# Fitting an antibody to a carrier domain, replacement by replacement

This site posed a mixed chemical problem: helices exposed phenylalanine, methionine and aliphatic side chains right beside serines, acidic residues and open loop backbone. A binder had to cover the nonpolar surface without stranding the polar groups. The target was a carrier domain-containing protein from Anaerobiospirillum thomasii, possibly one domain of it, and the binder was an antibody Fv. All structures and binding outcomes here came from computational prediction, not experiment.

Target: MEIKNFISFLEDFLRSFCDDESIKLDENTTLSELPEWSSMALVSSLTTIQSNFNVVADLDKVYSAITVGDLYKAFQ

Starting Fv: VH: EVQLVESGGGLVQPGGSLRLSCAASGFTSSSYFTHWVRQAPGKGLEWVASILAKLGITSYADSVKGRFTISADTSKNTAYLQMNSLRAEDTAVYYCARDSPGNHPKPVLHYWGQGTLVTVSS VL: DIQMTQSPSSLSASVGDRVTITCRASQSISSVLAWYQQKPGKAPKLLIYSATKLQSGVPSRFSGSRSGTDFTLTISSLQPEDFATYYCQQLYDLPLTFGQGTKVEIK

Predicted structure:
């Protein structure tokens, strides 16, 4: 899974989840400063990411992630 | 084609325990939340607990934390609600509900069971 | 926790009336809100998801709208089968929360 494809997918997910096409992400985006990153967005995104990229989330790394880049590193 | 069936309700004394089951059929394999929602007689809907079994993620309402445990057996396509230390205020119809599968995630309780009645009374 | 304040708690209307029910969220929930109909002795039935989108099989007289944190369910022409209690629910953040419900009675 390439990081640019992960970021694009997560961006599209949040745009759909929130009905907001203006959402933009990069690997340095801080998750806690992202109002679209609700608890339901977090857990819902994990299942769609795993399915789309055929990867598995490390939940300890997911819950400790600070940035979008950190979140990317939680999947393999 | 999709069905959810709750079972395990009944009459129990305060401090007692019950285990509810939510058997699902007609679902394709996909990661779904299963939710428990309760409704006290003549009252509104109250979310109780959720499980995303594929990831082992659970969450609980503050009113039931430490007393209720949600779990799932994916091989039986069944979720459970273990209710301990029951109180009169837990008296309600308990529904299980699931998300809509296969459509990228618009959170919604699309599928509901018929409910099972739990009565907590001396 | 996100509180959903639903109003009115009950209303009476005649067949053919336009009925509106409102929910206000205590904070932003984006459009992540659903409306349910519940008839006595039955499980709730999904009407509207994502604040404005009509669930398949639901009559077109039902519609949803959003203005900021204010959400509205509208029945454009009330029918006898619409006698029920209606609930909003936010699914934006855990814990998931419902409005208190609105009982719609037919005169």
């Amino acid at each position: 899974m390439e990081i640019k494809n992960f970021i694009s997918f997560l961006e599209d997910f949040l745009r759909s989840f929130c009905d907001d096409e203006s959402i933009k992400l990069d690997e340095n985006t801080t998750l806690s400063e992202l109002p679209e990153w609700s608890s339901m967005a977090l857990v819902s995104s994990l299942t769609t990411i795993q399915s789309n990229f055929n990867v598995v989330a490390d939940l300890d790394k997911v819950y400790s992630a600070i940035t979008v880049g950190d979140l990317y590193k939680a999947f393999q | 084609e999709v069905q959810l069936v709750e079972s395990g309700g009944g009459l129990v004394q305060p401090g007692g325990s019950l285990r509810l089951s939510c058997a699902a059929s007609g679902f394709t394999s996909s990661s779904y939340f299963t939710h428990w929602v309760r409704q006290a007689p003549g009252k509104g809907l109250e979310w109780v607990a959720s499980i995303l079994a594929k990831l082992g993620i659970t969450s609980y309402a503050d009113s039931v934390k430490g007393r209720f445990t949600i779990s799932a057996d994916t091989s039986k396509n069944t979720a459970y609600l273990q209710m301990n230390s029951l109180r009169a205020e837990d008296t309600a119809v308990y529904y299980c509900a699931r998300d809509s599968p296969g459509n990228h995630p618009k959170p919604v309780l699309h599928y509901w069971g018929q409910g099972t009645l739990v009565t907590v009374s001396s | 926790d996100i509180q959903m304040t639903q109003s009115p708690s009950s209303l009476s209307a005649s067949v053919g009336d336009r009925v509106t029910i409102t929910c206000r969220a205590s904070q932003s929930i984006s459009s992540v809100l659903a409306w349910y109909q519940q008839k006595p002795g039955k499980a709730p039935k999904l009407l509207i998801y994502s604040a404005t989108k009509l669930q398949s099989g639901v009559p077109s007289r039902f519609s949803g709208s959003r203005s900021g944190t204010d959400f509205t369910l509208t029945i454009s022409s009330l029918q006898p089968e619409d006698f029920a209690t209606y609930y909003c629910q936010q699914l934006y953040d855990l814990p998931l929360t419902f409005g208190q419900g609105t009982k719609v009675e037919i005169k």

Numbering runs sequentially along each chain, without an antibody numbering scheme, and residues lacking a heavy-chain or light-chain label belong to the target. Each design was compared with the parent, the best design up to that point.

## Heavy-chain p.Leu55Val and light-chain p.Val32Gln

This design ranked better and became the parent. Heavy-chain Val55, in CDR-H2, still packed against Leu46 but gave up Thr47. In CDR-L1, light-chain Gln32 traded packing on Phe17 for a hydrogen bond to its backbone, which valine's side chain cannot make. Either replacement could have supplied the gain.

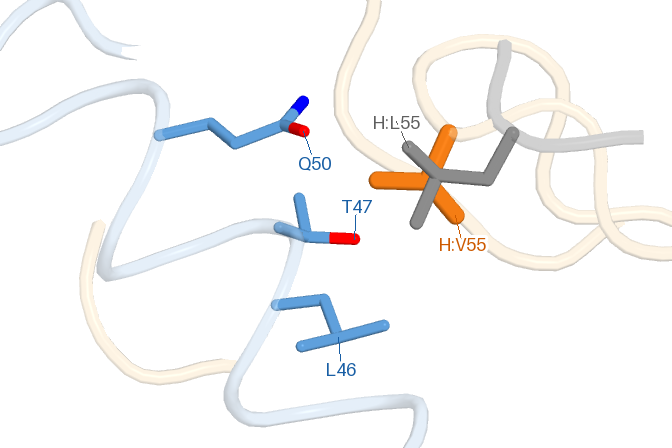
Heavy-chain p.Leu55Val near Leu46, Thr47 and Gln50, with the old side chain gray, the new one orange and target residues blue. Throughout, dashed lines are the polar contacts of just the one model drawn; the text goes by what most predictions agree on, which may be fewer bonds.

## Light-chain p.Tyr92Val/p.Leu94Asp

The pair brought a large predicted loss, and no reliable pose emerged. In the parent's CDR-L3, light-chain Tyr92 had hydrogen-bonded to the Pro35 backbone and lain against Ser38, while light-chain Leu94 covered Met40. Valine lacks tyrosine's reach, and aspartate probably suited the nonpolar methionine poorly.

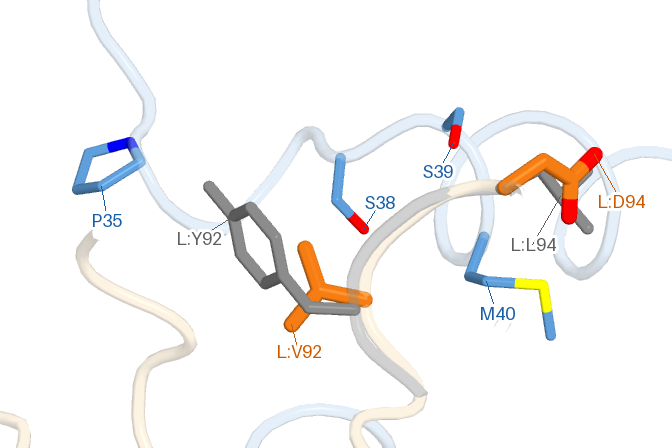
Light-chain p.Tyr92Val/p.Leu94Asp, laid onto the parent's pose, with Pro35, Ser38, Ser39 and Met40.

## Light-chain p.Leu91Ile/p.Tyr92Phe

This design ranked worse. Light-chain position 91 only grazed Met40 with either side chain. Light-chain Phe92 packed against Glu36 and Ser38 but lost the bonds to the Pro35 and Met40 backbones, suggesting that the ring alone could not replace tyrosine.

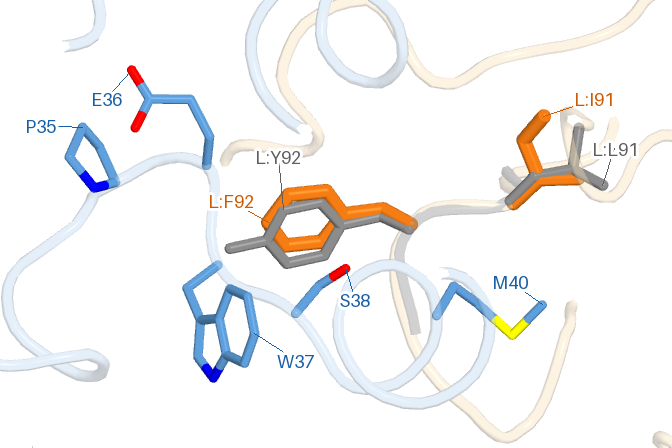
Light-chain p.Leu91Ile/p.Tyr92Phe with Pro35, Glu36, Ser38 and Met40.

## Light-chain p.Ser30Ala/p.Ser31Lys/p.Leu94Phe

These replacements were predicted to stabilize the complex and were carried forward. Neither serine had made steady contact; now light-chain Ala30 brushed Pro35 and light-chain Lys31 reached the Asp19 backbone with a hydrogen bond. Light-chain Phe94 preserved leucine's contacts with Ser39 and Met40. Elsewhere, heavy-chain Lys106 gained a bond to the Ser16 side chain, and light-chain Gln32 one to Ser38. The credit could not be divided.

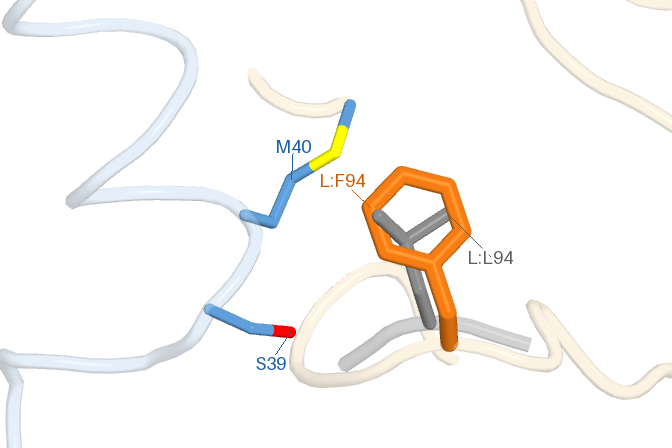
Light-chain p.Leu94Phe beside Ser39 and Met40.

## Light-chain p.Ser50Thr/p.Tyr92Lys

The result ranked far worse. Light-chain position 50, in CDR-L2, remained marginal near Asp19. Light-chain Lys92 kept its backbone bonds to Ser38 and Met40 but lost Pro35 entirely, and the recently gained bonds to Ser16 and Ser38 vanished. A flexible cation was probably a poor substitute for a rigid phenol.

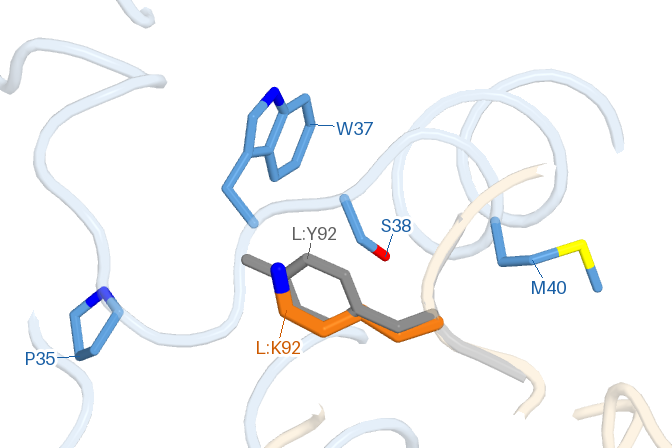
Light-chain p.Tyr92Lys with Pro35, Trp37, Ser38 and Met40.

## Heavy-chain p.Ile57Pro/p.Pro107Thr

A large predicted loss followed. Both positions kept their partners, Val43 and Phe17 respectively, and the threonine added Met40. However, heavy-chain Pro105 left Phe13 and heavy-chain Lys106 released Ser16. Removing a proline's constraint may have unsettled CDR-H3, though adding one to CDR-H2 could also have hurt.

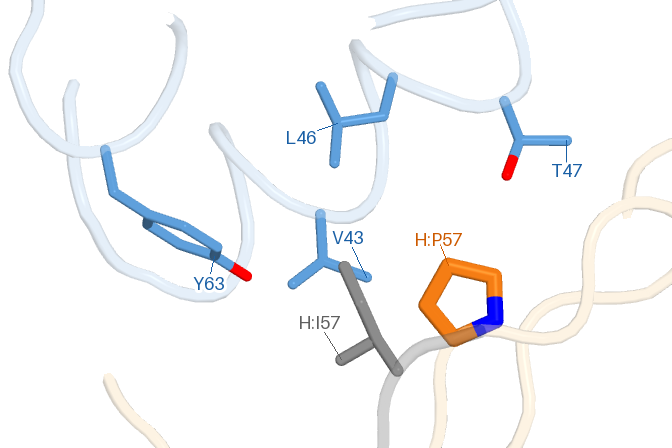
Heavy-chain p.Ile57Pro near Val43, Leu46, Thr47 and Tyr63.

## Heavy-chain p.Gly102Pro/p.Asn103Tyr/p.Lys106Val

This CDR-H3 design was predicted to destabilize the complex. Heavy-chain Pro102 skimmed Thr48, as the asparagine had, while heavy-chain Tyr103 found no steady partner. Heavy-chain Val106 packed against Phe17 but could not reproduce lysine's hydrogen bonds to Ser16, one possible cost among several.

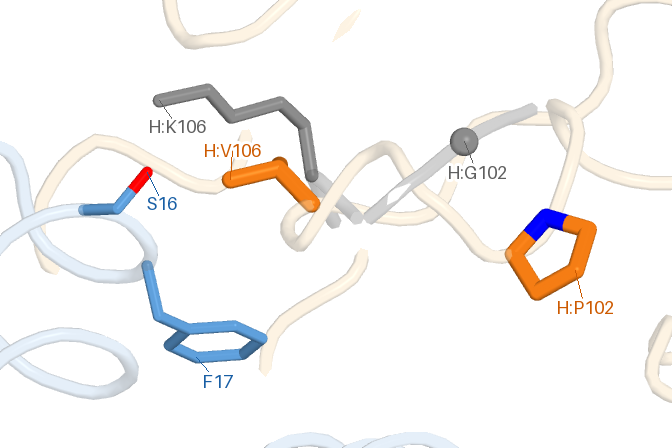
Heavy-chain p.Gly102Pro/p.Lys106Val with Ser16 and Phe17.

## Heavy-chain p.Lys54Arg/p.Ile57Val

The ranking was essentially unchanged, so the parent stayed. Like the lysine, heavy-chain Arg54 made only glancing contact around Gln50. Heavy-chain Val57 packed against Val43 as isoleucine had, suggesting that either branched side chain could serve.

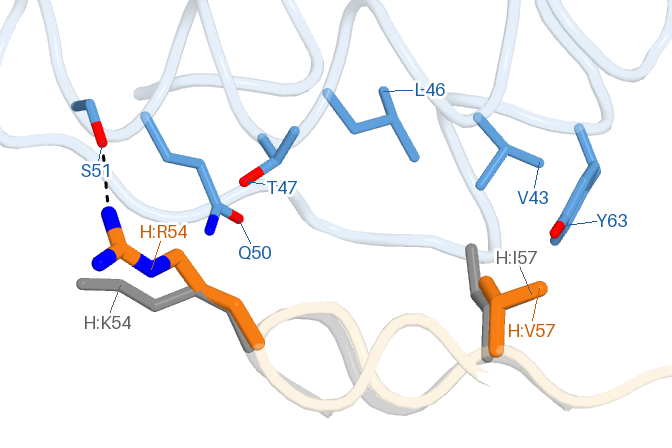
Heavy-chain p.Lys54Arg/p.Ile57Val near Val43, Thr47, Gln50 and Ser51.

## Heavy-chain p.Pro105Ala and light-chain p.Leu91Met/p.Asp93Lys

Together these ranked far worse. Heavy-chain Ala105 lost proline's packing against Phe13 and Thr48, and light-chain Met91 stayed peripheral to Met40. Light-chain Asp93 had hydrogen-bonded to both backbone and side chain of Ser39; lysine, whose charged tip cannot accept hydrogen bonds, made neither bond.

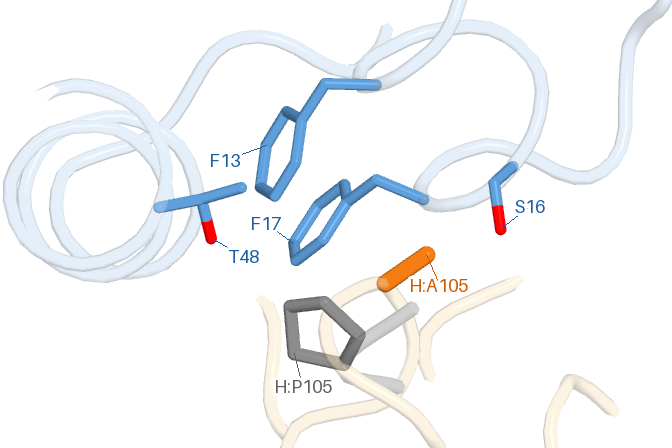
Heavy-chain p.Pro105Ala with Phe13, Ser16, Phe17 and Thr48.

## Heavy-chain p.Pro107Ile and light-chain p.Tyr92Thr

The predicted loss was large, with no trustworthy pose. The replacements removed the proline resting on Phe17 and the tyrosine spanning Pro35 and Ser38. Threonine retains a hydroxyl, but presumably on too short a side chain to reach Pro35.

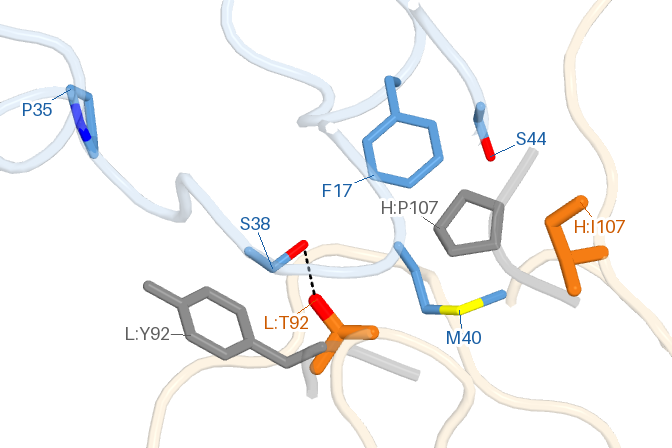
Heavy-chain p.Pro107Ile and light-chain p.Tyr92Thr with Phe17, Pro35, Ser38 and Met40.

## Light-chain p.Asp93Ser/p.Leu96Lys

This design ranked far worse and could not be placed with confidence. Serine was probably too short to reproduce aspartate's bonds to Ser39. Light-chain Leu96 had merely bordered Met40, but lysine there may have buried an unpaired charge.

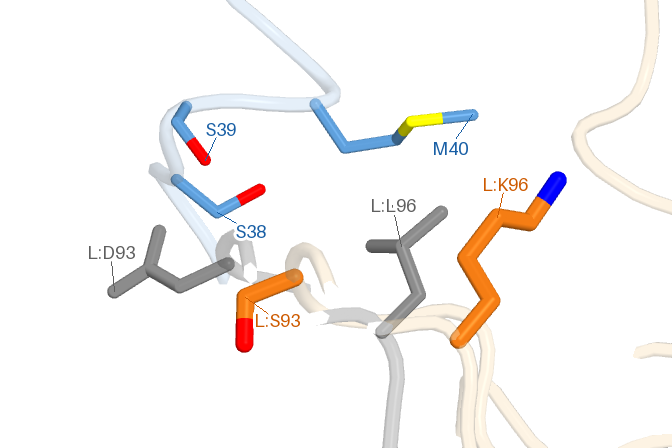
Light-chain p.Asp93Ser/p.Leu96Lys with Ser38, Ser39 and Met40.

## Heavy-chain p.Phe33Pro/p.Ile57Pro/p.Pro105Leu

The trio was predicted to destabilize the complex severely. In CDR-H1, heavy-chain Pro33 abandoned Met40 and Val43, and heavy-chain Pro57 shifted from Val43 to Tyr63. Heavy-chain Leu105 held Phe13 but swapped Thr48 for Ser16. Losing cover over the nonpolar Met40–Val43 patch plausibly contributed.

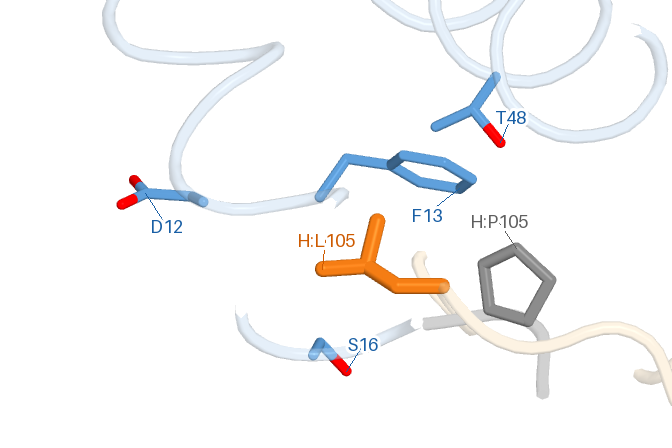
Heavy-chain p.Pro105Leu near Asp12, Phe13, Ser16 and Thr48.

## Heavy-chain p.Phe33Leu/p.Lys54Ser

This pair gave a predicted gain and formed the new parent. Heavy-chain Leu33 covered Met40 and Val43 without needing an aromatic ring. Where lysine had only skimmed Gln50, heavy-chain Ser54 hydrogen-bonded to Thr47 and, through its own backbone, to Gln50. Heavy-chain Val55 and Ile57 also picked up Leu59, so the smaller side chains may have let CDR-H2 settle closer.

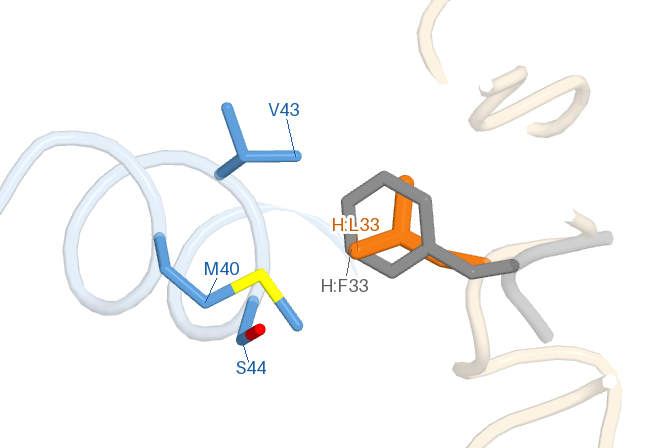
Heavy-chain p.Phe33Leu beside Met40, Val43 and Ser44.

## Heavy-chain p.Ala53Val/p.Gly102Pro/p.Asn103Tyr

The design ranked worse. None of the new residues contacted the target steadily, while heavy-chain Leu52 lost its packing on Thr47 and light-chain Tyr92 its packing on Pro35. Any harm therefore seemed indirect.

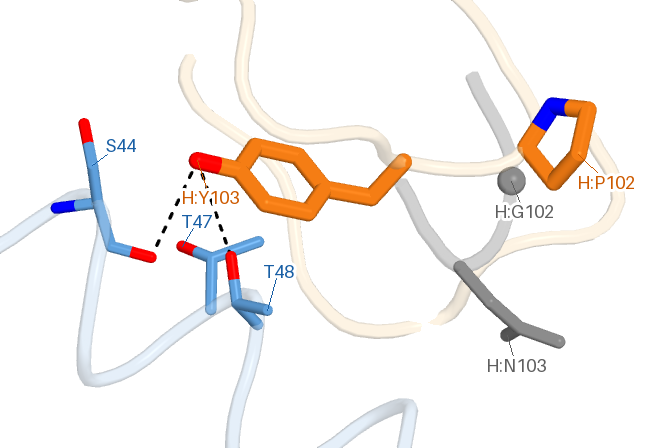
Heavy-chain p.Gly102Pro/p.Asn103Tyr near Ser44, Thr47 and Thr48, with the parent laid onto the new pose.

## Heavy-chain p.Val55Leu and light-chain p.Phe94Leu

Restoring these two starting residues produced a predicted loss. Heavy-chain Leu55 kept Leu46 but exchanged nonpolar Leu59 for polar Gln50. Light-chain Leu94 kept Met40 and its backbone bond to Ser39, but lost phenylalanine's packing against Ser39 and Val43. This supported the two earlier replacements jointly, without separating them.

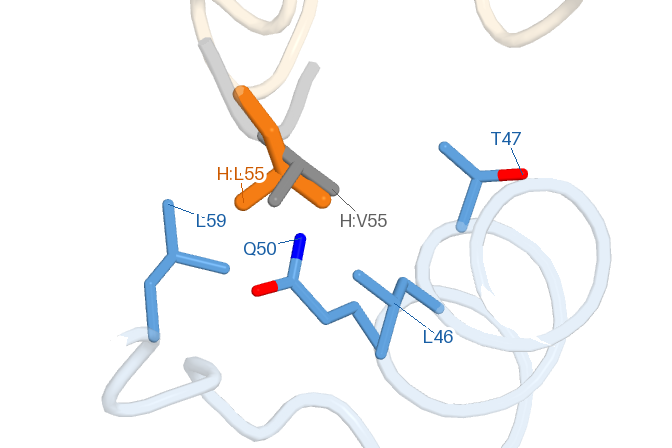
Heavy-chain p.Val55Leu with Leu46, Thr47, Gln50 and Leu59.

## Heavy-chain p.Gly102Pro/p.Asn103Tyr

On its own, this pair ranked worse. Neither residue engaged the target, yet light-chain Lys31 and Lys53 lost their bonds to Asp19, and light-chain Gln32 switched from Ser38 to the Phe17 backbone. The contacts did not explain these distant shifts. The pair may also have accounted for the losses in both earlier designs containing it.

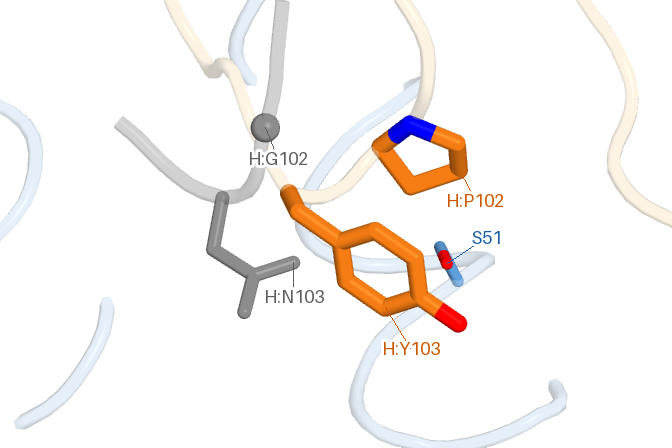
Heavy-chain p.Gly102Pro/p.Asn103Tyr with Ser51.

## Heavy-chain p.Gly102Pro/p.Pro107Gly

Here the predicted loss was large. Heavy-chain Pro102 again had no steady partner, heavy-chain Gly107 surrendered the packing on Phe17, and heavy-chain Val55 came off Leu46 and Leu59. Glycine offers neither proline's nonpolar ring nor its rigidity, and both may have mattered.

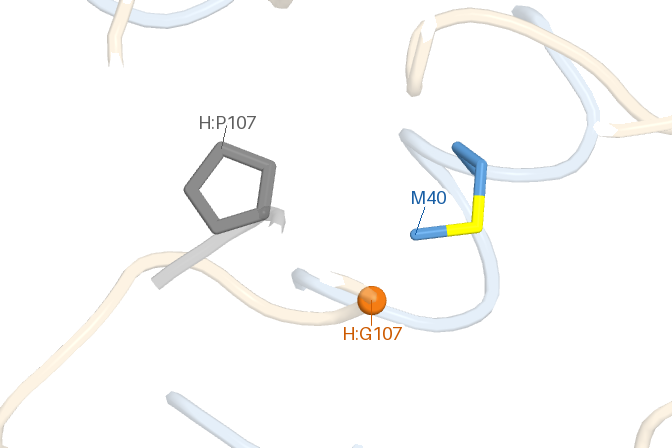
Heavy-chain p.Pro107Gly near Met40, with the parent laid onto the new pose.

## The resulting design

The best design carried heavy-chain p.Phe33Leu/p.Lys54Ser/p.Leu55Val and light-chain p.Ser30Ala/p.Ser31Lys/p.Val32Gln/p.Leu94Phe. It ranked far better than the start, with a confidently predicted interface.

Final Fv: VH: EVQLVESGGGLVQPGGSLRLSCAASGFTSSSYLTHWVRQAPGKGLEWVASILASVGITSYADSVKGRFTISADTSKNTAYLQMNSLRAEDTAVYYCARDSPGNHPKPVLHYWGQGTLVTVSS VL: DIQMTQSPSSLSASVGDRVTITCRASQSIAKQLAWYQQKPGKAPKLLIYSATKLQSGVPSRFSGSRSGTDFTLTISSLQPEDFATYYCQQLYDFPLTFGQGTKVEIK

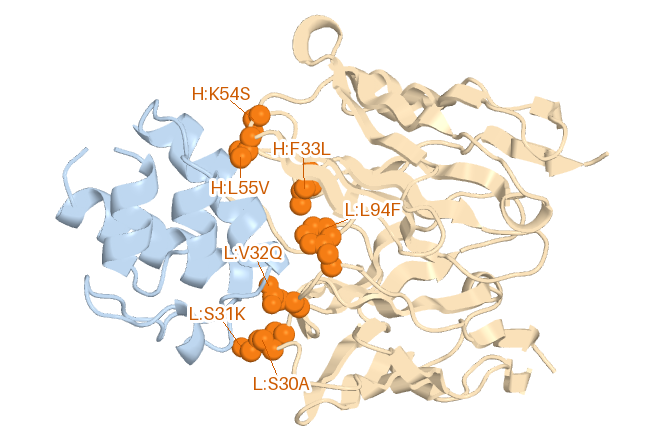
The whole final complex, with the target pale blue, the binder pale orange and side chains differing from the start as orange spheres.

## What the predictions favored at this site

Every design changed several residues, so preferences at single positions remained inferences. Over Met40, Val43, Leu46 and Leu59, the predictions favored nonpolar cover from heavy-chain Leu33, Leu52, Val55 and Ile57 (or valine), with light-chain Phe94 and Leu96. Heavy-chain Pro105 and Pro107 covered Phe13 and Phe17.

The polar groups called for well-placed hydrogen-bonding partners: light-chain Tyr92 for the Pro35 backbone, light-chain Asp93 for Ser39, light-chain Gln32 for Ser38, and small heavy-chain Ser54 for Thr47 and Gln50. Lysines served at the edge, with light-chain Lys31 and Lys53 at Asp19 and heavy-chain Lys106 at Ser16.

The predictions disfavored every design that replaced light-chain Tyr92 or Asp93, or heavy-chain Pro105 or Pro107. They also argued against charges at light-chain positions 94 and 96 beside Met40, and against new prolines at heavy-chain positions 33, 57 and 102.